Designing a nanobody against a DUF3227 domain-containing protein

The starting design is a nanobody of 118 residues that sits across two helices and the loop between them on its target, a DUF3227 domain-containing protein from a Desulfurococcaceae archaeon. Every structure and every verdict on binding here comes from computed models of the interface, and none is measured.

Starting design: QVQLQESGGGLVQAGGSLRLSCAASGSTDRIYTMGWYRQAPGKEREFVAAIYRGDIIYYADSVKGRFTISRDNAKNTVYLQMNSLKPEDTAVYYCAVSVRGRRNYKYWGQGTQVTVSS

Target: MSKPKSGKSLPPLTDIITMLEHISEARGVFYLNLFITCLAGYAVNLWLGGLISSEELRKYFSKLCEVLISESYELDKDVMEIVTTLGSDTITEATYDEIINKILMIFKDMP

Modelled complex:
Amino acid sequence: MSKPKSGKSLPPLTDIITMLEHISEARGVFYLNLFITCLAGYAVNLWLGGLISSEELRKYFSKLCEVLISESYELDKDVMEIVTTLGSDTITEATYDEIINKILMIFKDMP
Amino acid sequence: QVQLQESGGGLVQAGGSLRLSCAASGSTDRIYTMGWYRQAPGKEREFVAAIYRGDIIYYADSVKGRFTISRDNAKNTVYLQMNSLKPEDTAVYYCAVSVRGRRNYKYWGQGTQVTVSS
């Protein structure tokens, strides 16, 4: 479901919201969790490569978190924790390492 | 089916406080998220605060630090403590509940009016 790397920026949030609606209706919770996890991994990769700033990442995920909660999307606890952490005011390099490890563990545990 | 009853609205001066309550009844065992929304005249309904999955509390930026959401699990009741109220907080406040297996809030209360005078 993840797209090939196509540019140097995060996808517009409106496109993400549209995709969440389609995945939720057509695919279900497993693919919703996969989509959000892949988006988080892509965004952290852009940050590590210096293509987006920490503030840009935080603002994006803060808004995404609001959408996920206000629309009551059912996400696994660890996936939702990644989103809330990326959107938090207290992001450090150690925080990003912890997020990457959590993303890797999510993929390892996928059926 | 879930029924929701809001209470606690009213008229208050700017800087004042109100506490809203929302009691859930009926088939409450599948409740996933309980939250508050508001709608001011001429505006679309907007998110205020929620208790997501029973463990994540989240606030819209416009109310952070002024509003506190809490829950009494024994009564299936959610509260919204609103402090430092501003005229722009004037709206009808709605309680909303989602249930497991369904995206979006499925059940809505009738709303309670909050009016903040300057």
């Amino acid at each position: 479901m993840s797209k090939p790397k196509s540019g140097k920026s995060l996808p517009p949030l409106t496109d993400i919201i549209t995709m969440l609606e389609h995945i939720s209706e057509a695919r279900g919770v497993f693919y919703l969790n996969l989509f959000i996890t892949c988006l988080a991994g892509y965004a952290v990769n852009l940050w590590l490569g210096g293509l987006i700033s920490s503030e840009e990442l935080r603002k994006y995920f803060s808004k995404l978190c609001e959408v996920l909660i206000s629309e009551s999307y059912e996400l696994d606890k660890d996936v939702m924790e990644i989103v809330t952490t990326l959107g938090s005011d207290t992001i450090t390099e150690a925080t990003y390492d912890e997020i990457i490890n959590k993303i890797l563990m999510i993929f390892k545990d996928m059926p | 089916q879930v029924q929701l009853q809001e209470s606690g609205g009213g008229l208050v001066q700017a800087g004042g406080s109100l506490r809203l309550s929302c009691a859930a009844s009926g088939s409450t065992d599948r409740i996933y998220t309980m939250g508050w929304y508001r709608q001011a005249p001429g505006k679309e309904r907007e998110f205020v605060a929620a208790i997501y999955r029973g463990d994540i509390i989240y606030y819209a930026d416009s109310v952070k630090g002024r509003f506190t959401i809490s829950r009494d699990n024994a009564k299936n009741t959610v509260y919204l403590q609103m402090n430092s109220l501003k005229p722009e907080d004037t709206a009808v406040y709605y309680c909303a509940v989602s249930v497991r297996g369904r995206r979006n809030y499925k059940y809505w209360g009738q709303g309670t009016q909050v009016t903040v005078s300057s």

Residues are numbered sequentially along each chain, without an antibody numbering scheme. The binder's framework residues Tyr37 and Phe47 lie against the target's first helix, at Ser70, Glu66 and Ile69. In CDR2, Tyr58 meets the same helix, Ile56 reaches target Met80 on the second, and Tyr52 and Arg53 hydrogen-bond to the backbone of the loop between them. Tyr32 of CDR1 rests against target Glu74, while CDR3 engages the stretch from Glu71 to Glu74. Each variant is made from the running best and compared with it.

1. What does R100N+R103W, a pair of changes in CDR3, do to the starting design? Predicted binding is reduced. Binder Arg103 forms a salt bridge with target Glu71 and a hydrogen bond to Tyr73. Tryptophan makes neither, though it lies against Tyr73 and Ser24, and binder Lys106 takes over the salt bridge. Asn100 only grazes target Glu74, as Arg100 does. Removing positive charge beside an acidic loop may be the cost, but the two changes cannot be separated. The starting design remains the running best.

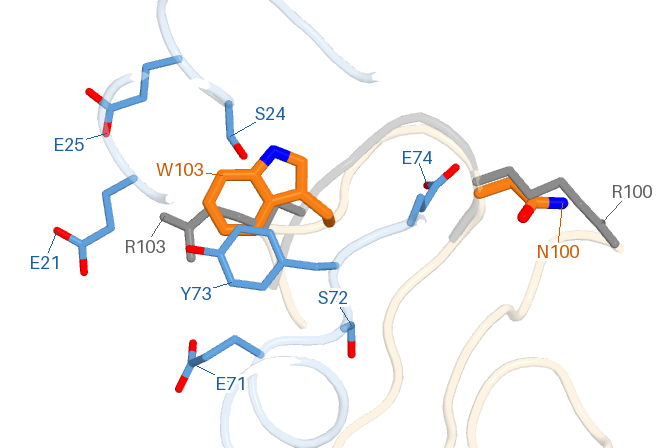
R100N+R103W near target Glu71, Tyr73, Glu74 and Ser24, with old side chains in gray, new ones in orange and target residues in blue. Throughout, dashed lines are the polar contacts of just the one model drawn; the text goes by what most predictions agree on, which may be fewer bonds.

2. How does Y32F, which removes a hydroxyl from CDR1, fare? The modelled interface improves greatly. Both rings rest against target Glu74, so the visible differences lie elsewhere. Binder Tyr37 gains a hydrogen bond to the side chain of target Ser70, and binder Tyr58 gives up its bond to the Ser62 backbone for one to the Gly87 backbone, also meeting Thr84. Perhaps a ring with no hydroxyl to accommodate lets the whole binder settle better, though the local contacts do not explain so large a gain. Y32F is carried forward in the new running best.

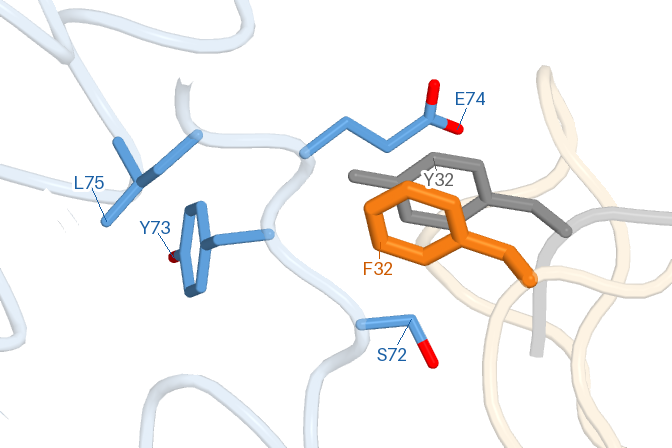
Y32F beside the target loop from Ser72 to Leu75.

3. What happens with R100S in CDR3? The variant ranks far lower. Serine hydrogen-bonds to target Glu74, which the arginine hardly reaches, but the binder shifts position. Binder Tyr37 loses its hydrogen bond to target Ser70, Arg53 its bond to the Leu75 backbone, and Asp55 its salt bridge with Lys77. The arginine's charge may help orient the binder over the acidic loop even without close contact. The change is dropped.

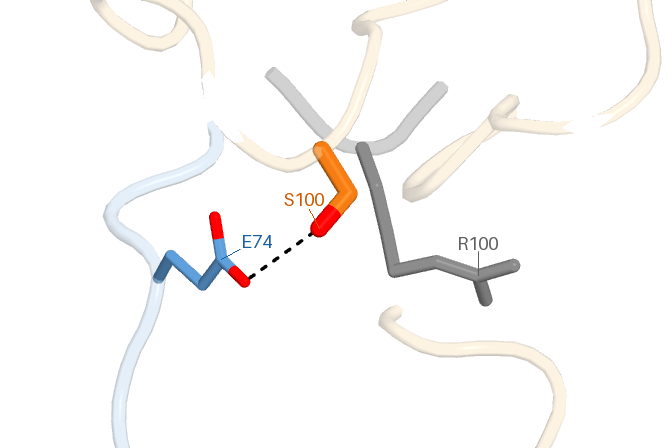
R100S beside target Glu74.

4. How does Y58H+K106L, in CDR2 and CDR3, compare? It is favored by the calculation. Binder Tyr58 spans both target helices, whereas the smaller histidine keeps to Ser62 and Cys65, hydrogen-bonding to both the side chain and backbone of Ser62. Leu106 gives up the lysine's hydrogen bond to target Ser72 and only brushes the surface. Meanwhile binder Phe32 extends its contact to Ser72 and Tyr73, and Ala50 meets Ile69, although Gly101 and Arg103 lose hydrogen bonds. Closer seating may account for the gain, but neither change can claim it alone. Both are carried forward in the new running best.

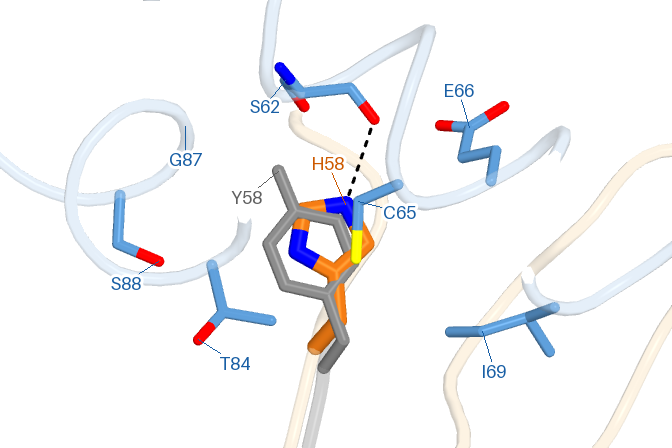
Y58H among target Ser62, Cys65, Ile69, Thr84 and Gly87.

5. What comes of R30S+H58Y, which alters CDR1 and restores the CDR2 tyrosine? Predicted binding is essentially unchanged. Binder residue 30 has no lasting contact with the target in either form. Tyr58 again reaches target Ile69, Thr84 and Gly87, while binder Tyr37 loses its hydrogen bond to Ser70 and Ile56 its contact with Met80. These gains and losses seem to cancel, which suggests that histidine is not essential at 58. The running best stands.

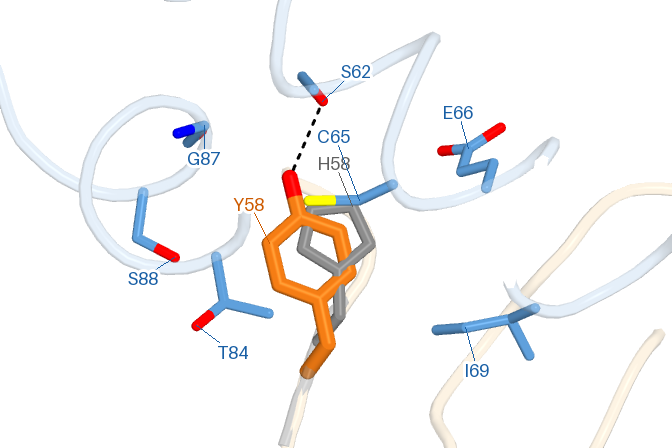
H58Y with target Ser62, Cys65, Ile69, Thr84 and Gly87.

6. Where does R53K+S98D, in CDR2 and CDR3, rank? It ranks lower. Binder Lys53 reproduces the arginine's contacts, including the salt bridge with target Glu74, and Asp98 keeps the serine's hydrogen bond to Ser72. Around them, however, binder Phe32 and Asn104 both lose hold of Ser72. The aspartate is the likelier cause, since it brings negative charge close to an acidic loop, but it is not tested alone. Neither change is kept.

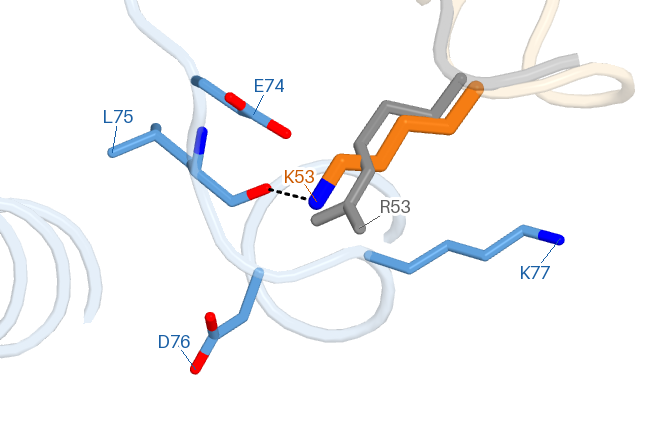
R53K beside target Glu74, Leu75, Asp76 and Lys77.

7. What is the effect of Y52H in CDR2? The modelled interface deteriorates sharply, and no reliable placement of the binder emerges. In the running best, Tyr52 hydrogen-bonds to the backbone of target Tyr73 and Leu75 while its ring lies against Met80. Histidine can also form hydrogen bonds, but it is shorter and more polar, and probably cannot both reach that backbone and cover the methionine. Tyr52 stays.

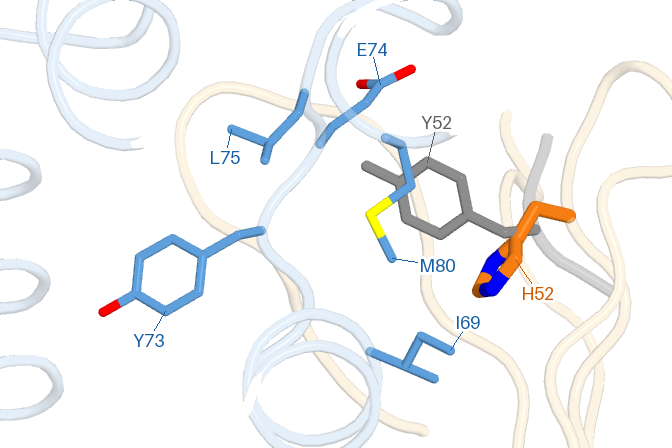
Y52H laid onto the earlier design's pose, with target Ile69, Tyr73, Leu75 and Met80.

8. How does the calculation treat R53Y, one position along? The variant ranks about level with the running best. Binder Tyr53 replaces the salt bridge to target Glu74 with a hydrogen bond, still lies against Glu74 and Lys77, and keeps the bond to the Leu75 backbone. A positive charge appears to be optional here. The change is not adopted.

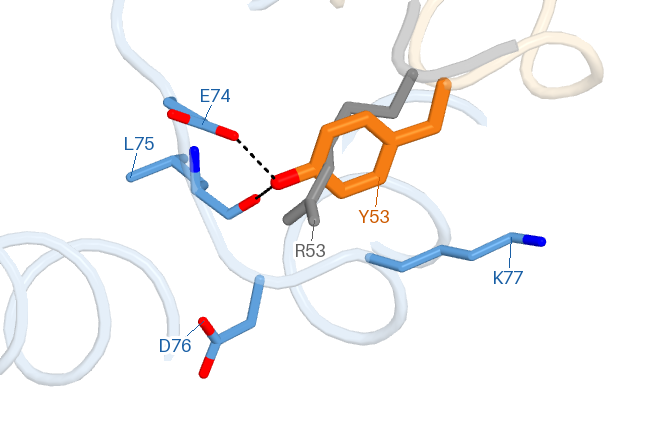
R53Y alongside the target segment from Glu74 to Lys77.

9. What follows from R53G+L106K, which removes a CDR2 side chain and restores the CDR3 lysine? The modelled interface holds about steady. Binder Gly53 retains none of the arginine's contacts, while Lys106 hydrogen-bonds to the backbone of target Ile69 and lies against Ser70. Binder Tyr52 and His58 gain contact with Ile69 as Phe32 withdraws from Ser72 and Tyr73. Either Arg53 contributes little or the new contacts make up for it. The running best is retained.

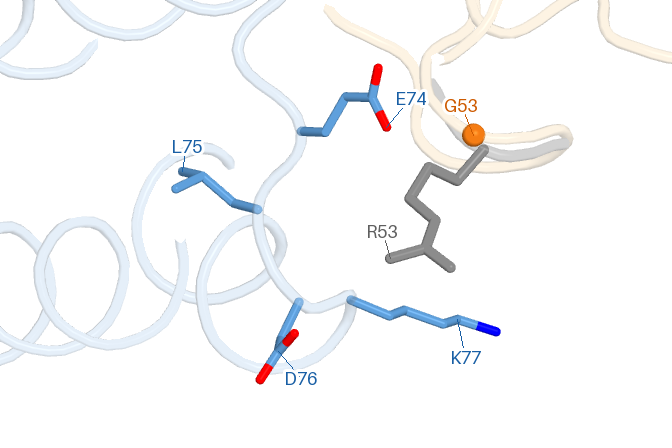
R53G next to target Glu74, Leu75 and Lys77.

10. What does H58F do in CDR2? Predicted binding stays much the same. Phenylalanine cannot make the histidine's hydrogen bonds to target Ser62, but it covers more surface, adding Ile69, Thr84 and Gly87. Binder Ile56 loses contact with Met80, as it does in variant 5. This site seems to accept either a small ring with hydrogen bonds or a larger one with broader contact. His58 remains.

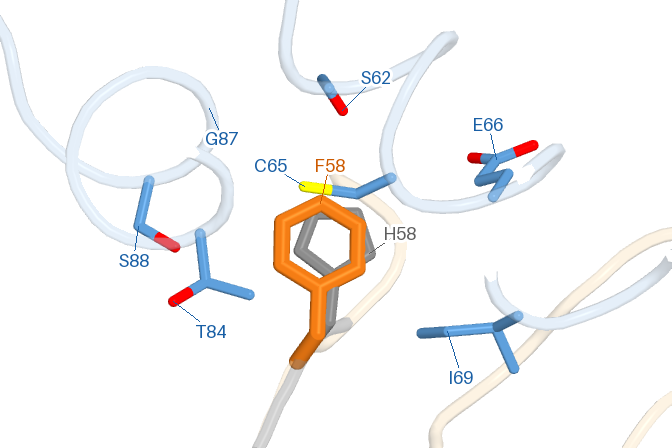
H58F amid target Ser62, Cys65, Ile69, Thr84 and Gly87.

11. How does T33Y+R100F, which puts aromatic rings into CDR1 and CDR3, turn out? It is strongly disfavored by the calculation, which finds no dependable binding arrangement. In the running best, binder Thr33 just skims target Ile69, and Arg100 now forms a salt bridge with Glu74. Phenylalanine cannot keep that bridge, and tyrosine may be too bulky at 33. Either could be responsible, and both are discarded.

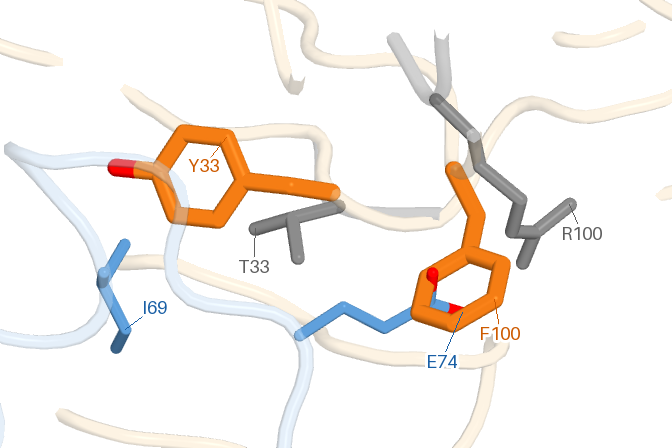
T33Y+R100F laid onto the earlier design's pose, near target Ile69 and Glu74.

12. What about I56R, in the part of CDR2 facing the target's second helix? Predicted binding is reduced. Binder Ile56 nestles against target Lys77, Met80, Glu81 and Thr84. Arginine forms a salt bridge with Glu81 but leaves the rest of that patch, and neighboring binder Asp55 loses its own bridge to Lys77. The new charge pair apparently does not repay the lost nonpolar contact and the broken bridge. Ile56 stays.

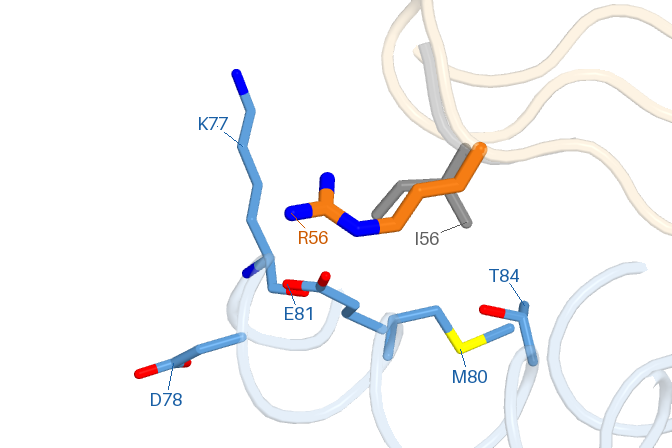
I56R facing target Lys77, Met80, Glu81 and Thr84.

13. How does the nonpolar change R53L in CDR2 fare? The calculation shows no clear preference. Binder Leu53 still lies against target Glu74 and Lys77, but without the salt bridge or the hydrogen bond to the Leu75 backbone. Because this change is made alone, it is good evidence that those polar contacts add little in the model. The running best keeps its arginine.

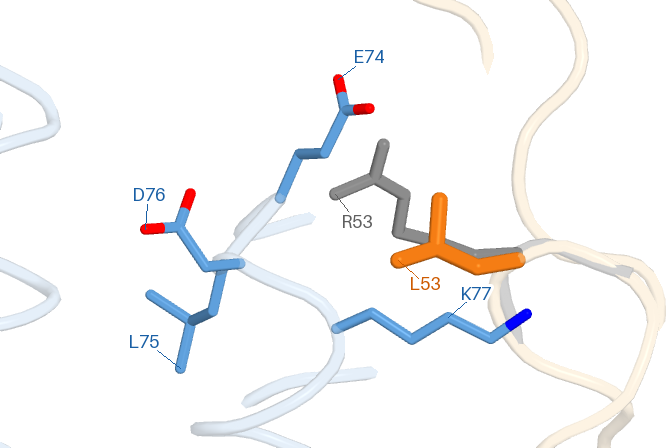
R53L with the target residues from Glu74 to Lys77.

14. What results from F32Y+Y52F, which adds a hydroxyl in CDR1 and removes one in CDR2? The variant ranks lower. Binder Phe52 meets target Met80 and Ile69 but cannot hydrogen-bond to the backbone of Tyr73 and Leu75. Binder Tyr32 now bonds to the Leu75 backbone, yet loses the phenylalanine's contact with Ser72 and Tyr73. Binder Arg53 also parts from Glu74, and Ile56 from Met80. Variants 2 and 7 suggest that both changes could contribute, though their shares are unknown. Neither is kept.

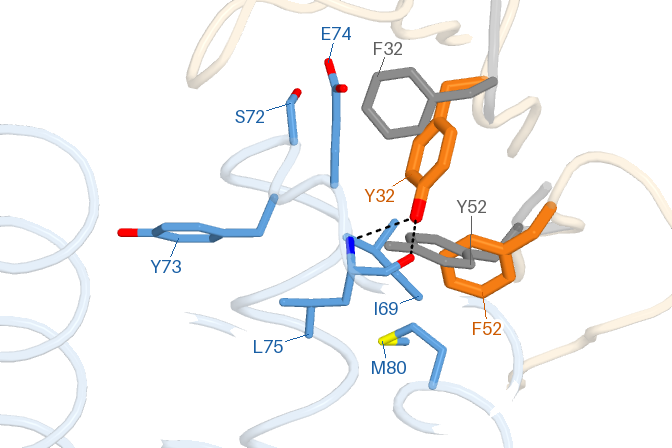
F32Y+Y52F around target Ile69, Met80 and the loop from Ser72 to Leu75.

15. What does D29S+R30S, replacing two charged residues in CDR1, do? Predicted binding is about unchanged. Neither binder position has a persistent contact with the target before or after. Small additions in CDR3, from Tyr105 to target Ser72 and from Leu106 to Ser70, make no evident difference. The running best stands.

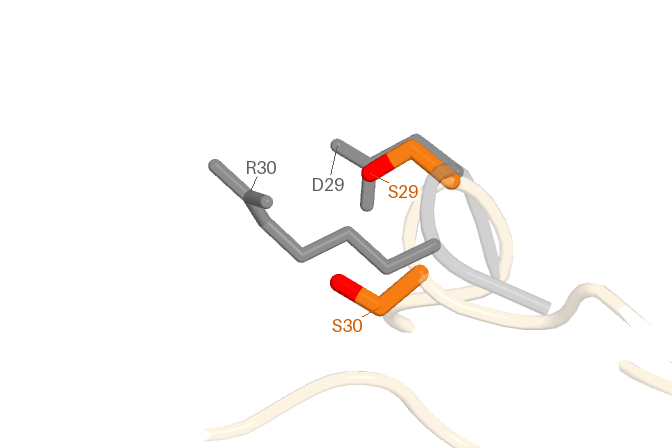
D29S+R30S, with no target residue close enough to be drawn.

16. How does R53L+L106E, in CDR2 and CDR3, compare? The modelled interface deteriorates greatly. Binder Leu53 now meets only target Lys77, and Glu106 loses even the leucine's light contact with Ser70 and Ser72. Binder Tyr37 loses its hydrogen bond to Ser70, and His58 its bond to the Ser62 backbone. Since R53L alone is neutral, the evidence points to the glutamate, by itself or in this combination. It may be repelled by target Glu71, with which Lys106 pairs in variant 1. Both changes are dropped.

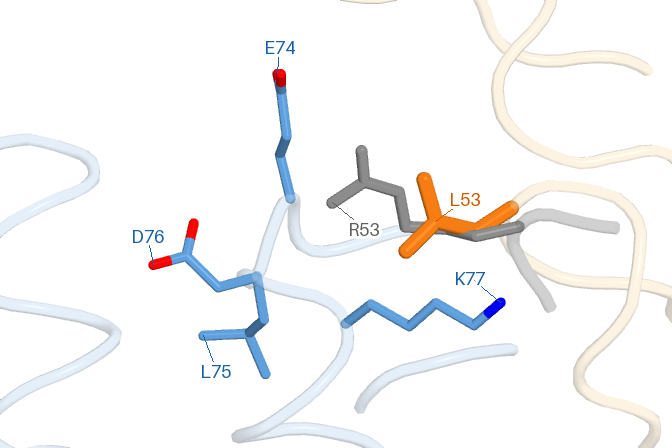
R53L near target Glu74, Leu75 and Lys77.

The best design overall is variant 4, which carries Y32F+Y58H+K106L relative to the start. It ranks far higher than the starting design, and its interface is predicted with confidence.

Final design: QVQLQESGGGLVQAGGSLRLSCAASGSTDRIFTMGWYRQAPGKEREFVAAIYRGDIIHYADSVKGRFTISRDNAKNTVYLQMNSLKPEDTAVYYCAVSVRGRRNYLYWGQGTQVTVSS

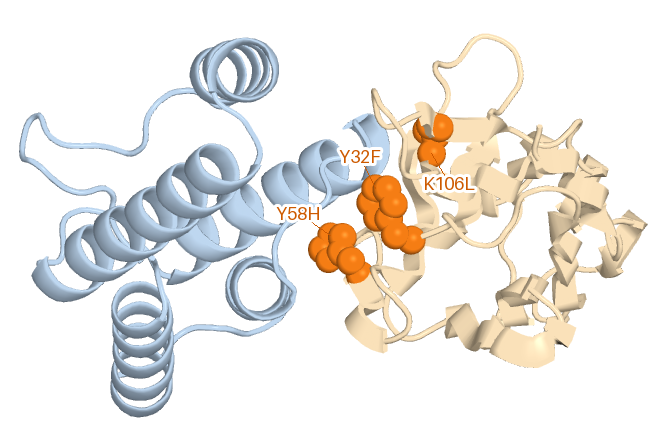
The whole final complex, with the target in pale blue, the binder in pale orange and the side chains that differ from the start as orange spheres.

The predictions favor a binder that holds the target's loop from Ser72 to Leu75 while covering the helices on either side. At the loop, they favor phenylalanine over tyrosine at binder position 32, tyrosine at 52 to reach the backbone and Met80, and arginine at 100 near Glu74. Ser98 and Asn104 supply neutral hydrogen bonds to target Ser72. On the second helix, nonpolar Ile56 is preferred to arginine, with Asp55 pairing with target Lys77. On the first, Tyr37 and Phe47 provide framework contacts that no variant tests, and histidine, tyrosine or phenylalanine all serve at 58.

The calculation tolerates varied side chains at binder position 53, serine at 29 and 30, and leucine or lysine at 106. It disfavors replacing Tyr52 or Arg100 and, on the less direct evidence of paired changes, placing acidic residues at 98 or 106 near the target's acidic loop. A bulky ring at 33 is also suspect. A new hydrogen bond or salt bridge is not enough to improve predicted binding when the contacts around it are lost.